The target was the flagellar protein FliT from a Rhodocyclaceae bacterium. Its site was a largely helical surface, with leucines, isoleucines and alanines lying among charged and polar side chains. The binder was an 89-residue minibinder. All structures and outcomes here came from computation, and none was tested by experiment.

Target sequence: MSAPAAVTQHYTQLAEQLEALAEASAQGDLERMQTLQSAHEATLQRIQRTPTATPSPQLATLIRRALDAIGAAAPHIERLQRDAQEEMAGARNQRKVSQSYR

Starting binder: MLEELVEEIFELAEKFFDRLKKLGKKIKKKGVRFYYLRTFFFFINGNDDDEEEEEEEEDEKKEEKIIYLQIKYFILVLNILEIFLKIFV

Predicted complex (target, then binder):
Amino acid sequence: MSAPAAVTQHYTQLAEQLEALAEASAQGDLERMQTLQSAHEATLQRIQRTPTATPSPQLATLIRRALDAIGAAAPHIERLQRDAQEEMAGARNQRKVSQSYR
Amino acid sequence: MLEELVEEIFELAEKFFDRLKKLGKKIKKKGVRFYYLRTFFFFINGNDDDEEEEEEEEDEKKEEKIIYLQIKYFILVLNILEIFLKIFV
């Protein structure tokens, strides 16, 4: 097996991990998001330790796939932050109301 | 084809870098206690020992975890985009 095939495998893994992250973000699965981000770091280190890939139609397709996944995940992560902030504000208001009403 | 891909990579990098800067300023300006962010952004605030941490701590810990994941994701994306650019540049 040649180095180009190993490089393609790493970029495929990266794209799949980014797609899985977008899915986990849409579902609000925080533990899976954390696990996937750690896996991404490992995959990036492997890519950085290999020779720079030569551009090819296959590689361009994998990069496009990864970019699409990146775009898909971001809105979900931002939504999760907004929802959590609203839940925290609601919980504080609920507690204050209960304490005020006897 | 490749030129369009490179342009999209740069556009995404600018977006995520901008979002990361805005998020960092928001955390710093609010002075909110963020257990996961203290070492990452050198954010020192509101470790007020006199504050109670019962129910509020759990909710704040969840929000803090999500913000931490958001920041890590933005940084991860920027690192990924840099690697992609090295292929073409």

The binder began with its first and third helices against the target. Each mutant was made from the running best and compared with it.

## Mutant 1

Introducing Lys62Gln/Lys72Arg was predicted to leave binding intact. Binder position 62, in the third helix, gave up its salt bridge to target Glu87. Further along, Arg72 kept the bridge to target Glu41 and also lay against Gln37. One positive side chain apparently stood in for another, but neither mutation was kept.

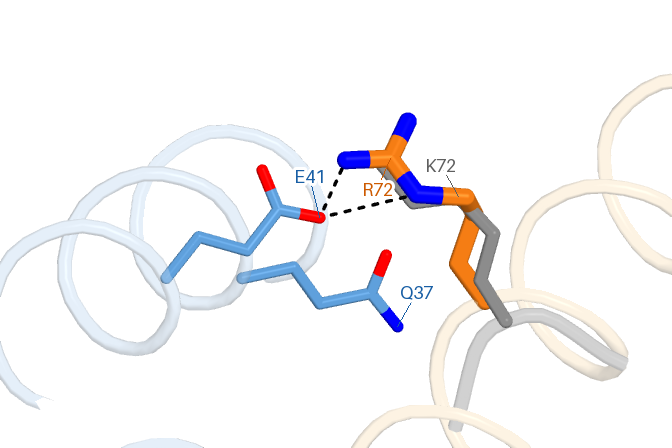
Lys72Arg beside target Gln37 and Glu41, with the old side chain gray, the new one orange and target residues blue. Throughout, dashed lines are the polar contacts of just the one model drawn; the discussion ignores those that don't recur across predictions.

## Mutant 2

Glu8Ala/Glu55Leu/Phe88Leu left predicted binding about unchanged. Alanine in the first helix could not form the salt bridge to target Arg64, and loop position 55 had no lasting contact either way. The smaller Leu88 held target Ile63 but let go of Pro55. These losses seemed tolerable, and the starting design stayed.

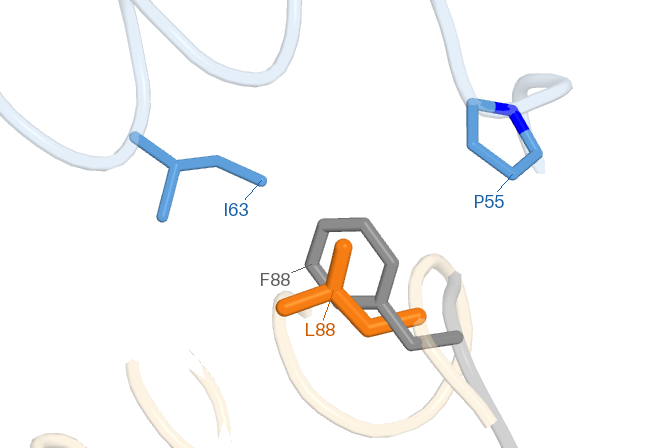
Phe88Leu with target Pro55 and Ile63.

## Mutant 3

Tyr73Met/Leu76Asn gave a binder likely on par with the running best. Binder Tyr73 had nestled among target Leu21, Ala73, Ala74 and Ile77, hydrogen bonding to the backbone of Ile70. Methionine, flexible but still nonpolar, rested on Ile70 and Ala74. Asn76 preserved the leucine's contacts with target His40 and Leu44 and added a hydrogen bond to His40. Gains and losses may have balanced, and the pair was set aside.

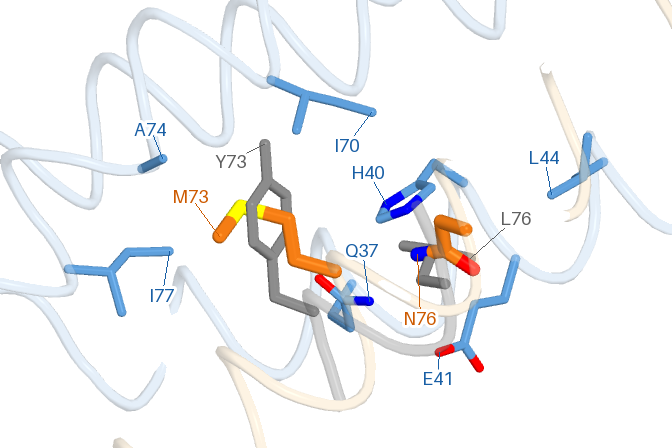
Tyr73Met/Leu76Asn with target His40, Leu44, Ile70, Ala74 and Ile77.

## Mutant 4

Judged against the running best, Arg19Asn/Leu69Gly/Phe84Tyr greatly diminished predicted binding. The complex could not be placed reliably, so only the old contacts offered clues. Binder Arg19 had paired with target Glu78, Leu69 had covered Leu30, Met33 and Gln34, and Phe84 had sat among Tyr11, Leu14, Ile63, Ala66 and Leu67. Losing a charge, putting glycine in a helix or adding a hydroxyl to a greasy pocket could each have hurt.

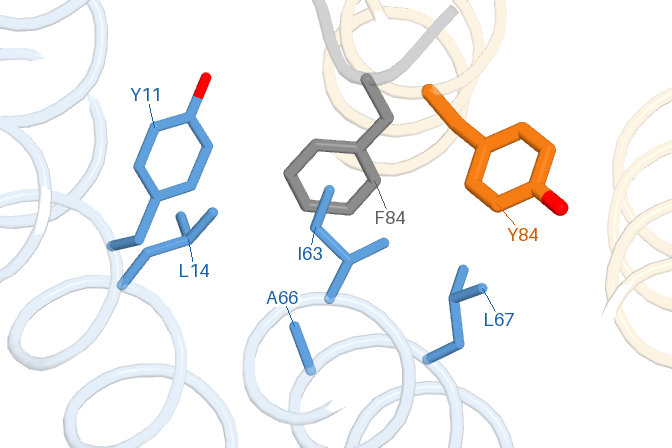
Phe84Tyr with target Tyr11, Leu14, Ile63, Ala66 and Leu67.

## Mutant 5

Given Glu55Gln/Glu63Ala/Val77Lys, the binder was expected to bind far worse. Again no trustworthy arrangement emerged. Binder Glu55 had been clear of the target, Glu63 had leaned on target Ala84 and Met88, and Val77 had met Ile70. A lysine forced against that isoleucine was a plausible culprit, since burying a charge is costly, although it was never tested alone.

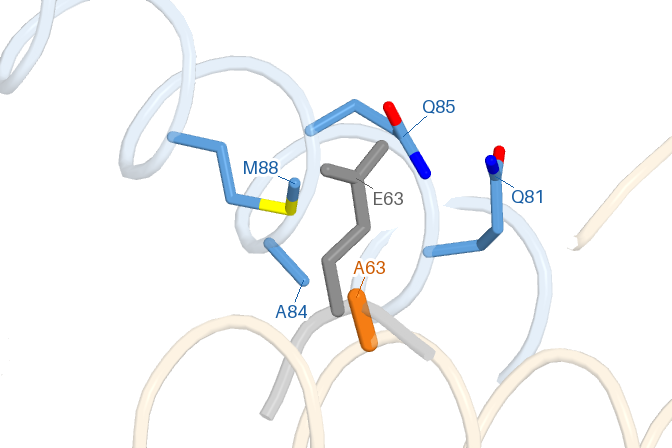
Glu63Ala with target Ala84 and Met88.

## Mutant 6

Introducing Leu76Glu/Ile87Val lowered predicted binding. Binder Glu76 hydrogen bonded to target His40 but, unlike the earlier asparagine, lost Leu44. Near the binder's end, Ile87 had reached target Tyr11, Ala53, Pro55 and Leu59, whereas the shorter valine reached only Pro55. Thinner nonpolar packing at either place could explain the decline.

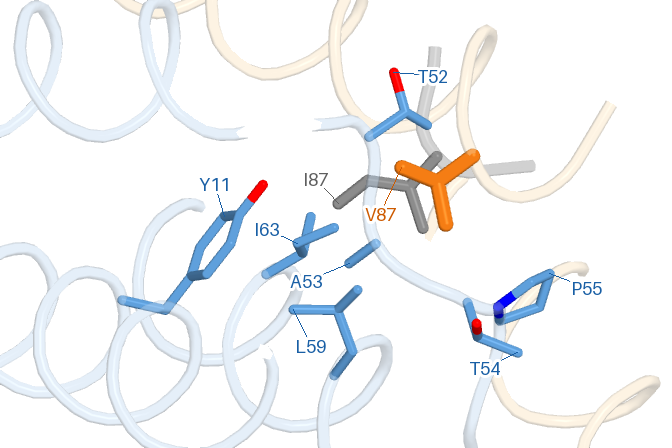
Ile87Val with target Tyr11, Ala53, Pro55 and Leu59.

## Mutant 7

Glu55Asp/Glu56Gln/Lys62Glu made no real difference to modelled binding. The binder's loop positions stayed out of contact, and reversing the charge at 62 removed the bridge to target Glu87. As in the first mutant, that bridge looked dispensable. The starting design remained the running best.

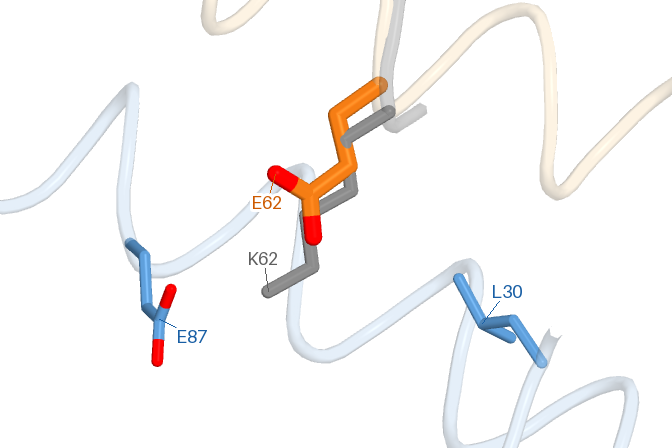
Lys62Glu with target Leu30 and Glu87.

## Mutant 8

Asp59Glu/Gln70Glu produced a binder likely looser than the running best. The longer Glu59, in the binder's loop, reached target Met88 but brought its negative charge close to Glu87. Binder Glu70 kept the contact with target Ile77 and added Gln81, yet it placed another acid in the neighbourhood of Glu78. Repulsion from this acidic stretch of the target was a reasonable inference.

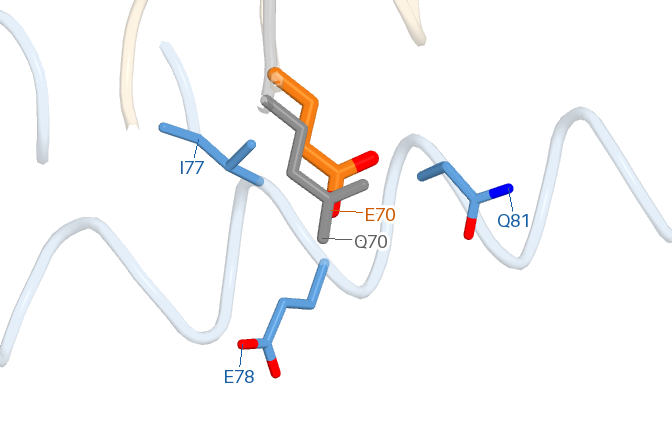
Gln70Glu with target Ile77, Glu78 and Gln81.

## Mutant 9

Compared with the running best, Lys30His/Phe84Glu/Phe88Leu sharply reduced predicted binding, and no dependable complex was found. Binder Lys30, in the second helix, had only grazed target Gln85, and Phe88Leu had been tolerated before. Suspicion therefore fell on Phe84Glu, which substituted a charge for the ring in the hydrophobic pocket around target Leu14, Ile63 and Leu67.

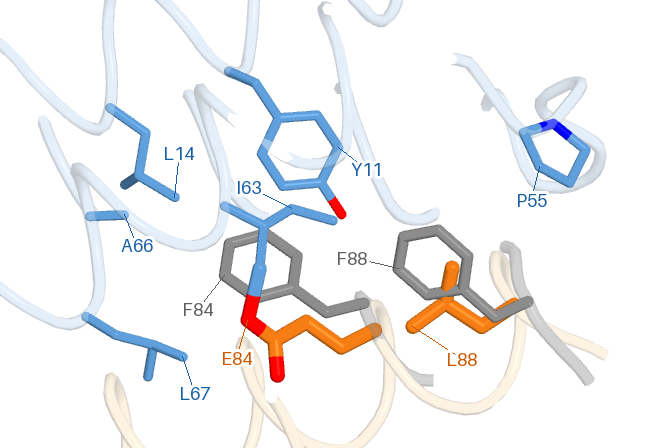
Phe84Glu/Phe88Leu with target Tyr11, Leu14, Pro55, Ile63, Ala66 and Leu67.

## Mutant 10

With Leu2Tyr/Lys65Arg, the binder was predicted to bind better. Binder Leu2 had made no persistent contact, but tyrosine spread over target Pro55, Ser56 and Ala60 and hydrogen bonded to the Ser56 backbone. At the other end of the site, Lys65 had merely brushed the surface, while arginine lay along target Leu30 and hydrogen bonded to Gln34. Both larger side chains extended the interface, so either could have helped. This mutant became the running best.

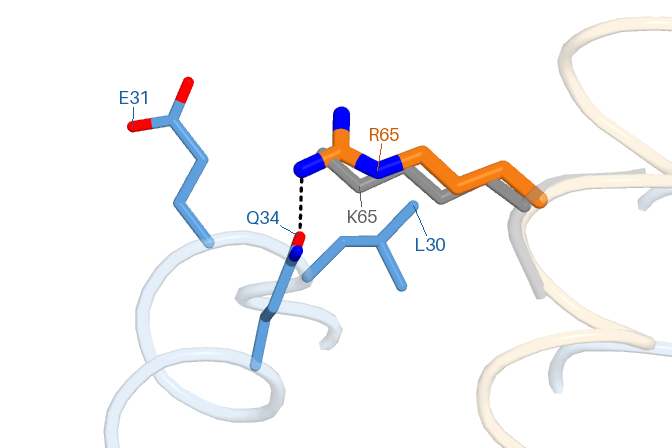
Lys65Arg with target Leu30, Glu31 and Gln34.

## Mutant 11

Introducing Asp50Val/Leu69Ile/Ile80Leu was predicted to lower binding severely. Loop position 50 stayed away from the target. Binder Ile69 kept the backbone hydrogen bond to target Gln37 but shifted from Leu30 toward Met33 and Gln37. Ile80 had been seated against target Leu14, Leu18 and Leu44, while its replacement made only glancing contacts. Binder Glu8 also came near the like charge of target Asp68. The fit seemed disturbed in several places, with no single cause evident.

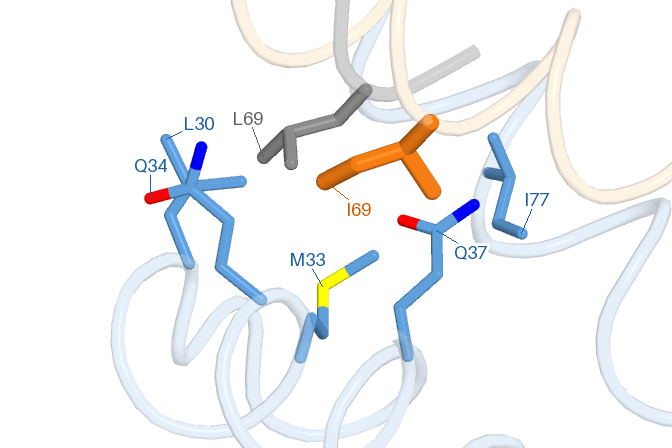
Leu69Ile with target Leu30, Met33, Gln34 and Gln37.

## Mutant 12

Phe34Glu/Tyr73Phe strengthened predicted binding. Binder position 34, in the second helix, had no stable target contact before or after. Phe73 retained the ring's contacts with target Leu21, Ala73, Ala74 and Ile77, losing the hydrogen bond to Ile70, and binder Lys72 lost its bridge to target Glu41. The contacts alone did not explain the gain, though a plain ring may have suited this nonpolar pocket. Both mutations were carried forward.

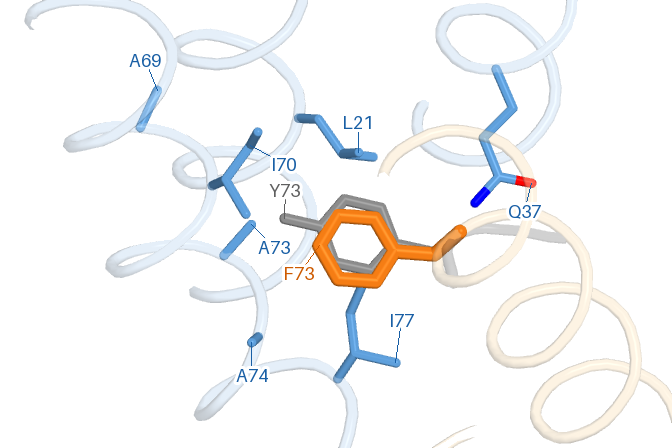
Tyr73Phe with target Leu21, Ile70, Ala73, Ala74 and Ile77.

## Mutant 13

Arg19Lys/Gln70Lys came out likely level with the running best. Binder Lys19 maintained the salt bridge to target Glu78. Lys70 stayed against target Ile77, also paired with Glu78, and hydrogen bonded to Gln81. Elsewhere the bridge to target Glu41 returned and the one to Arg64 disappeared. The added polar contacts brought no net benefit, and the pair was not adopted.

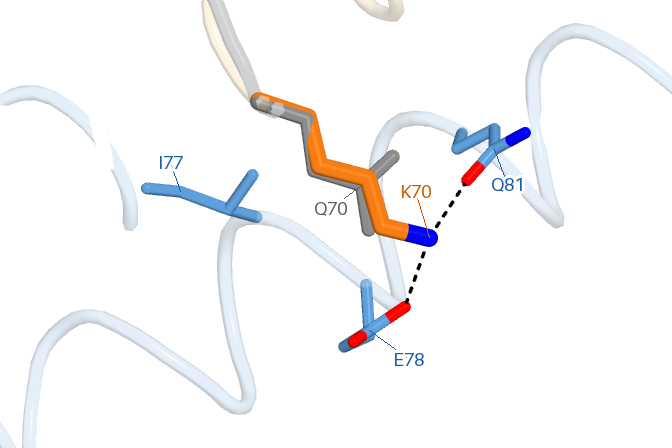
Gln70Lys with target Ile77, Glu78 and Gln81.

## Mutant 14

Against the running best, Leu5Ile/Leu69Ile diminished predicted binding. In the first helix, Leu5 had touched target Ala60, Ile63 and Arg64, but isoleucine kept only Arg64, and nearby Tyr2 lost part of its hold. Binder Ile69 again parted from target Leu30. Isoleucine branches closer to the backbone than leucine, and that shape probably fitted one or both positions less well.

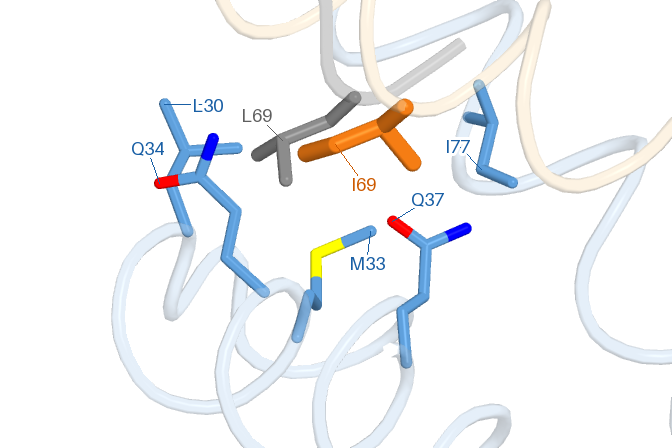
Leu69Ile with target Leu30, Met33, Gln34 and Gln37.

## Mutant 15

Given Ile66Val/Gln70Lys/Ile80Leu, the binder was expected to bind better. Binder Val66 preserved the contacts with target Leu30, Leu80 and Gln81. Lys70 again joined target Glu78 and Gln81 while resting on Ile77. This time the binder's Leu80 settled against target Leu14 and Leu44, and Lys72 regained its bridge to Glu41. Gln70Lys had appeared in a neutral mutant and Ile80Leu in a much poorer one, so their effects seemed to depend on the accompanying mutations. All three entered the running best.

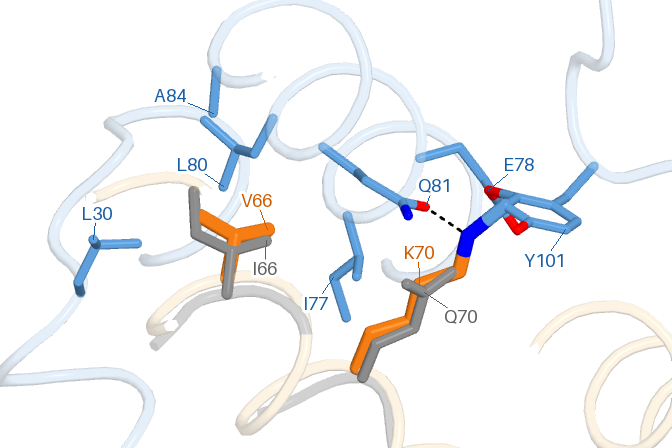
Ile66Val/Gln70Lys with target Leu30, Ile77, Glu78, Leu80 and Gln81.

## Mutant 16

Introducing Tyr35Lys/Lys72Leu cut predicted binding drastically, leaving no credible model of the complex. Binder Lys72 had lain against target Gln37 and paired with Glu41, a charge that leucine could not answer. Yet mutant 12 had improved without that bridge. Binder Tyr35 had no regular target contact but might have supported the binder's own fold, so the cause remained uncertain.

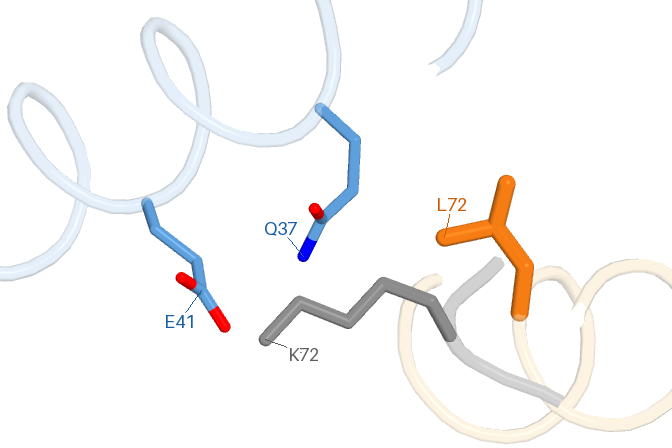
Lys72Leu with target Gln37 and Glu41.

## Mutant 17

Leu69Pro/Phe84Ser/Ile87Val greatly weakened predicted binding. Binder Pro69 retained the backbone hydrogen bond to target Gln37 but lost the packing against Leu30, Met33 and Gln34, and proline tends to disrupt helices. Ser84 kept only target Ile63, and Val87 only Pro55. The third helix had shed nonpolar contacts at both ends, which probably accounted for the drop.

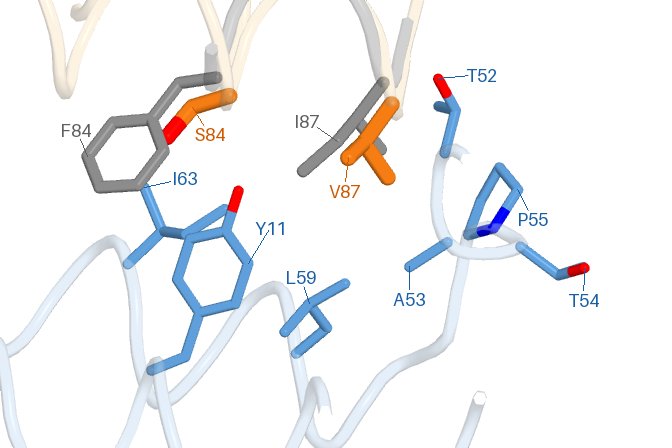
Phe84Ser/Ile87Val with target Tyr11, Pro55, Leu59 and Ile63.

## Mutant 18

Leu5Asp/Lys70Trp yielded a binder likely far looser than the running best. Binder Asp5 formed a salt bridge with target Arg64 but abandoned Ala60 and Ile63, while Tyr2 slipped off Pro55 and Ser56. Trp70 covered target Ala74, Ile77 and Glu78 and kept a hydrogen bond to Gln81, but could not pair with the Glu78 charge. The new contacts apparently failed to make up for the old ones.

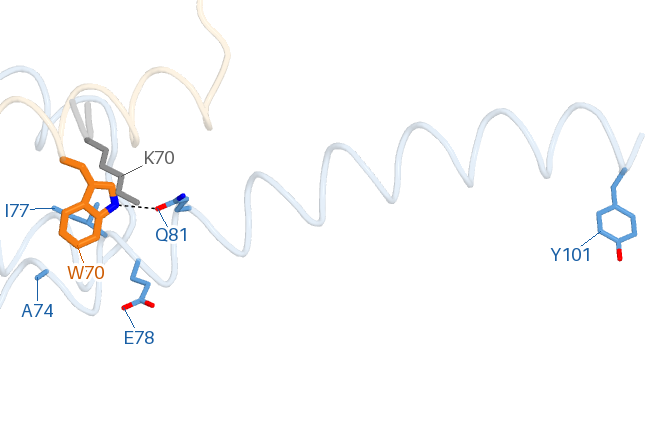
Lys70Trp with target Ala74, Ile77, Glu78 and Gln81.

## What the target wanted

The overall best was mutant 15, which carried Leu2Tyr/Phe34Glu/Lys65Arg/Ile66Val/Tyr73Phe/Gln70Lys/Ile80Leu. It had a confidently modelled interface and was predicted to bind far better than the starting design.

Final binder: MYEELVEEIFELAEKFFDRLKKLGKKIKKKGVREYYLRTFFFFINGNDDDEEEEEEEEDEKKEERVIYLKIKFFILVLNLLEIFLKIFV

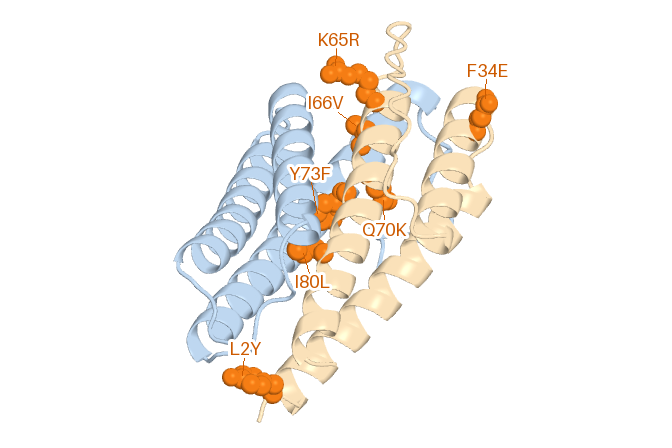
The final complex, with the target pale blue, the binder pale orange and side chains that differ from the start as orange spheres.

The predictions favored a nonpolar stripe along the binder's third helix, although mutations always came in groups and each position's role was inferred. That meant leucine at 69 against target Leu30 and Met33, phenylalanine at 73 by Leu21 and Ile77, valine at 77 on Ile70, and leucine or isoleucine at 80 by Leu14 and Leu44. It continued with phenylalanine at 84 among target Tyr11, Ile63 and Leu67, and isoleucine at 87 reaching Pro55 and Leu59. Alongside, binder Leu5, Ile9, Leu12 and Phe16 supplied further nonpolar contacts.

Around that core, the predictions favored tyrosine at binder position 2, arginine at 65, and positive side chains at 19 and 70 facing target Glu78 and at 72 facing Glu41. Binder positions 8, 55 and 62 were forgiving. They disfavored designs with charges at 5, 77 or 84, polar replacements for Phe84, a shorter side chain at 87, glycine, proline or isoleucine at 69, or acids brought close to the target's Glu78 and Glu87.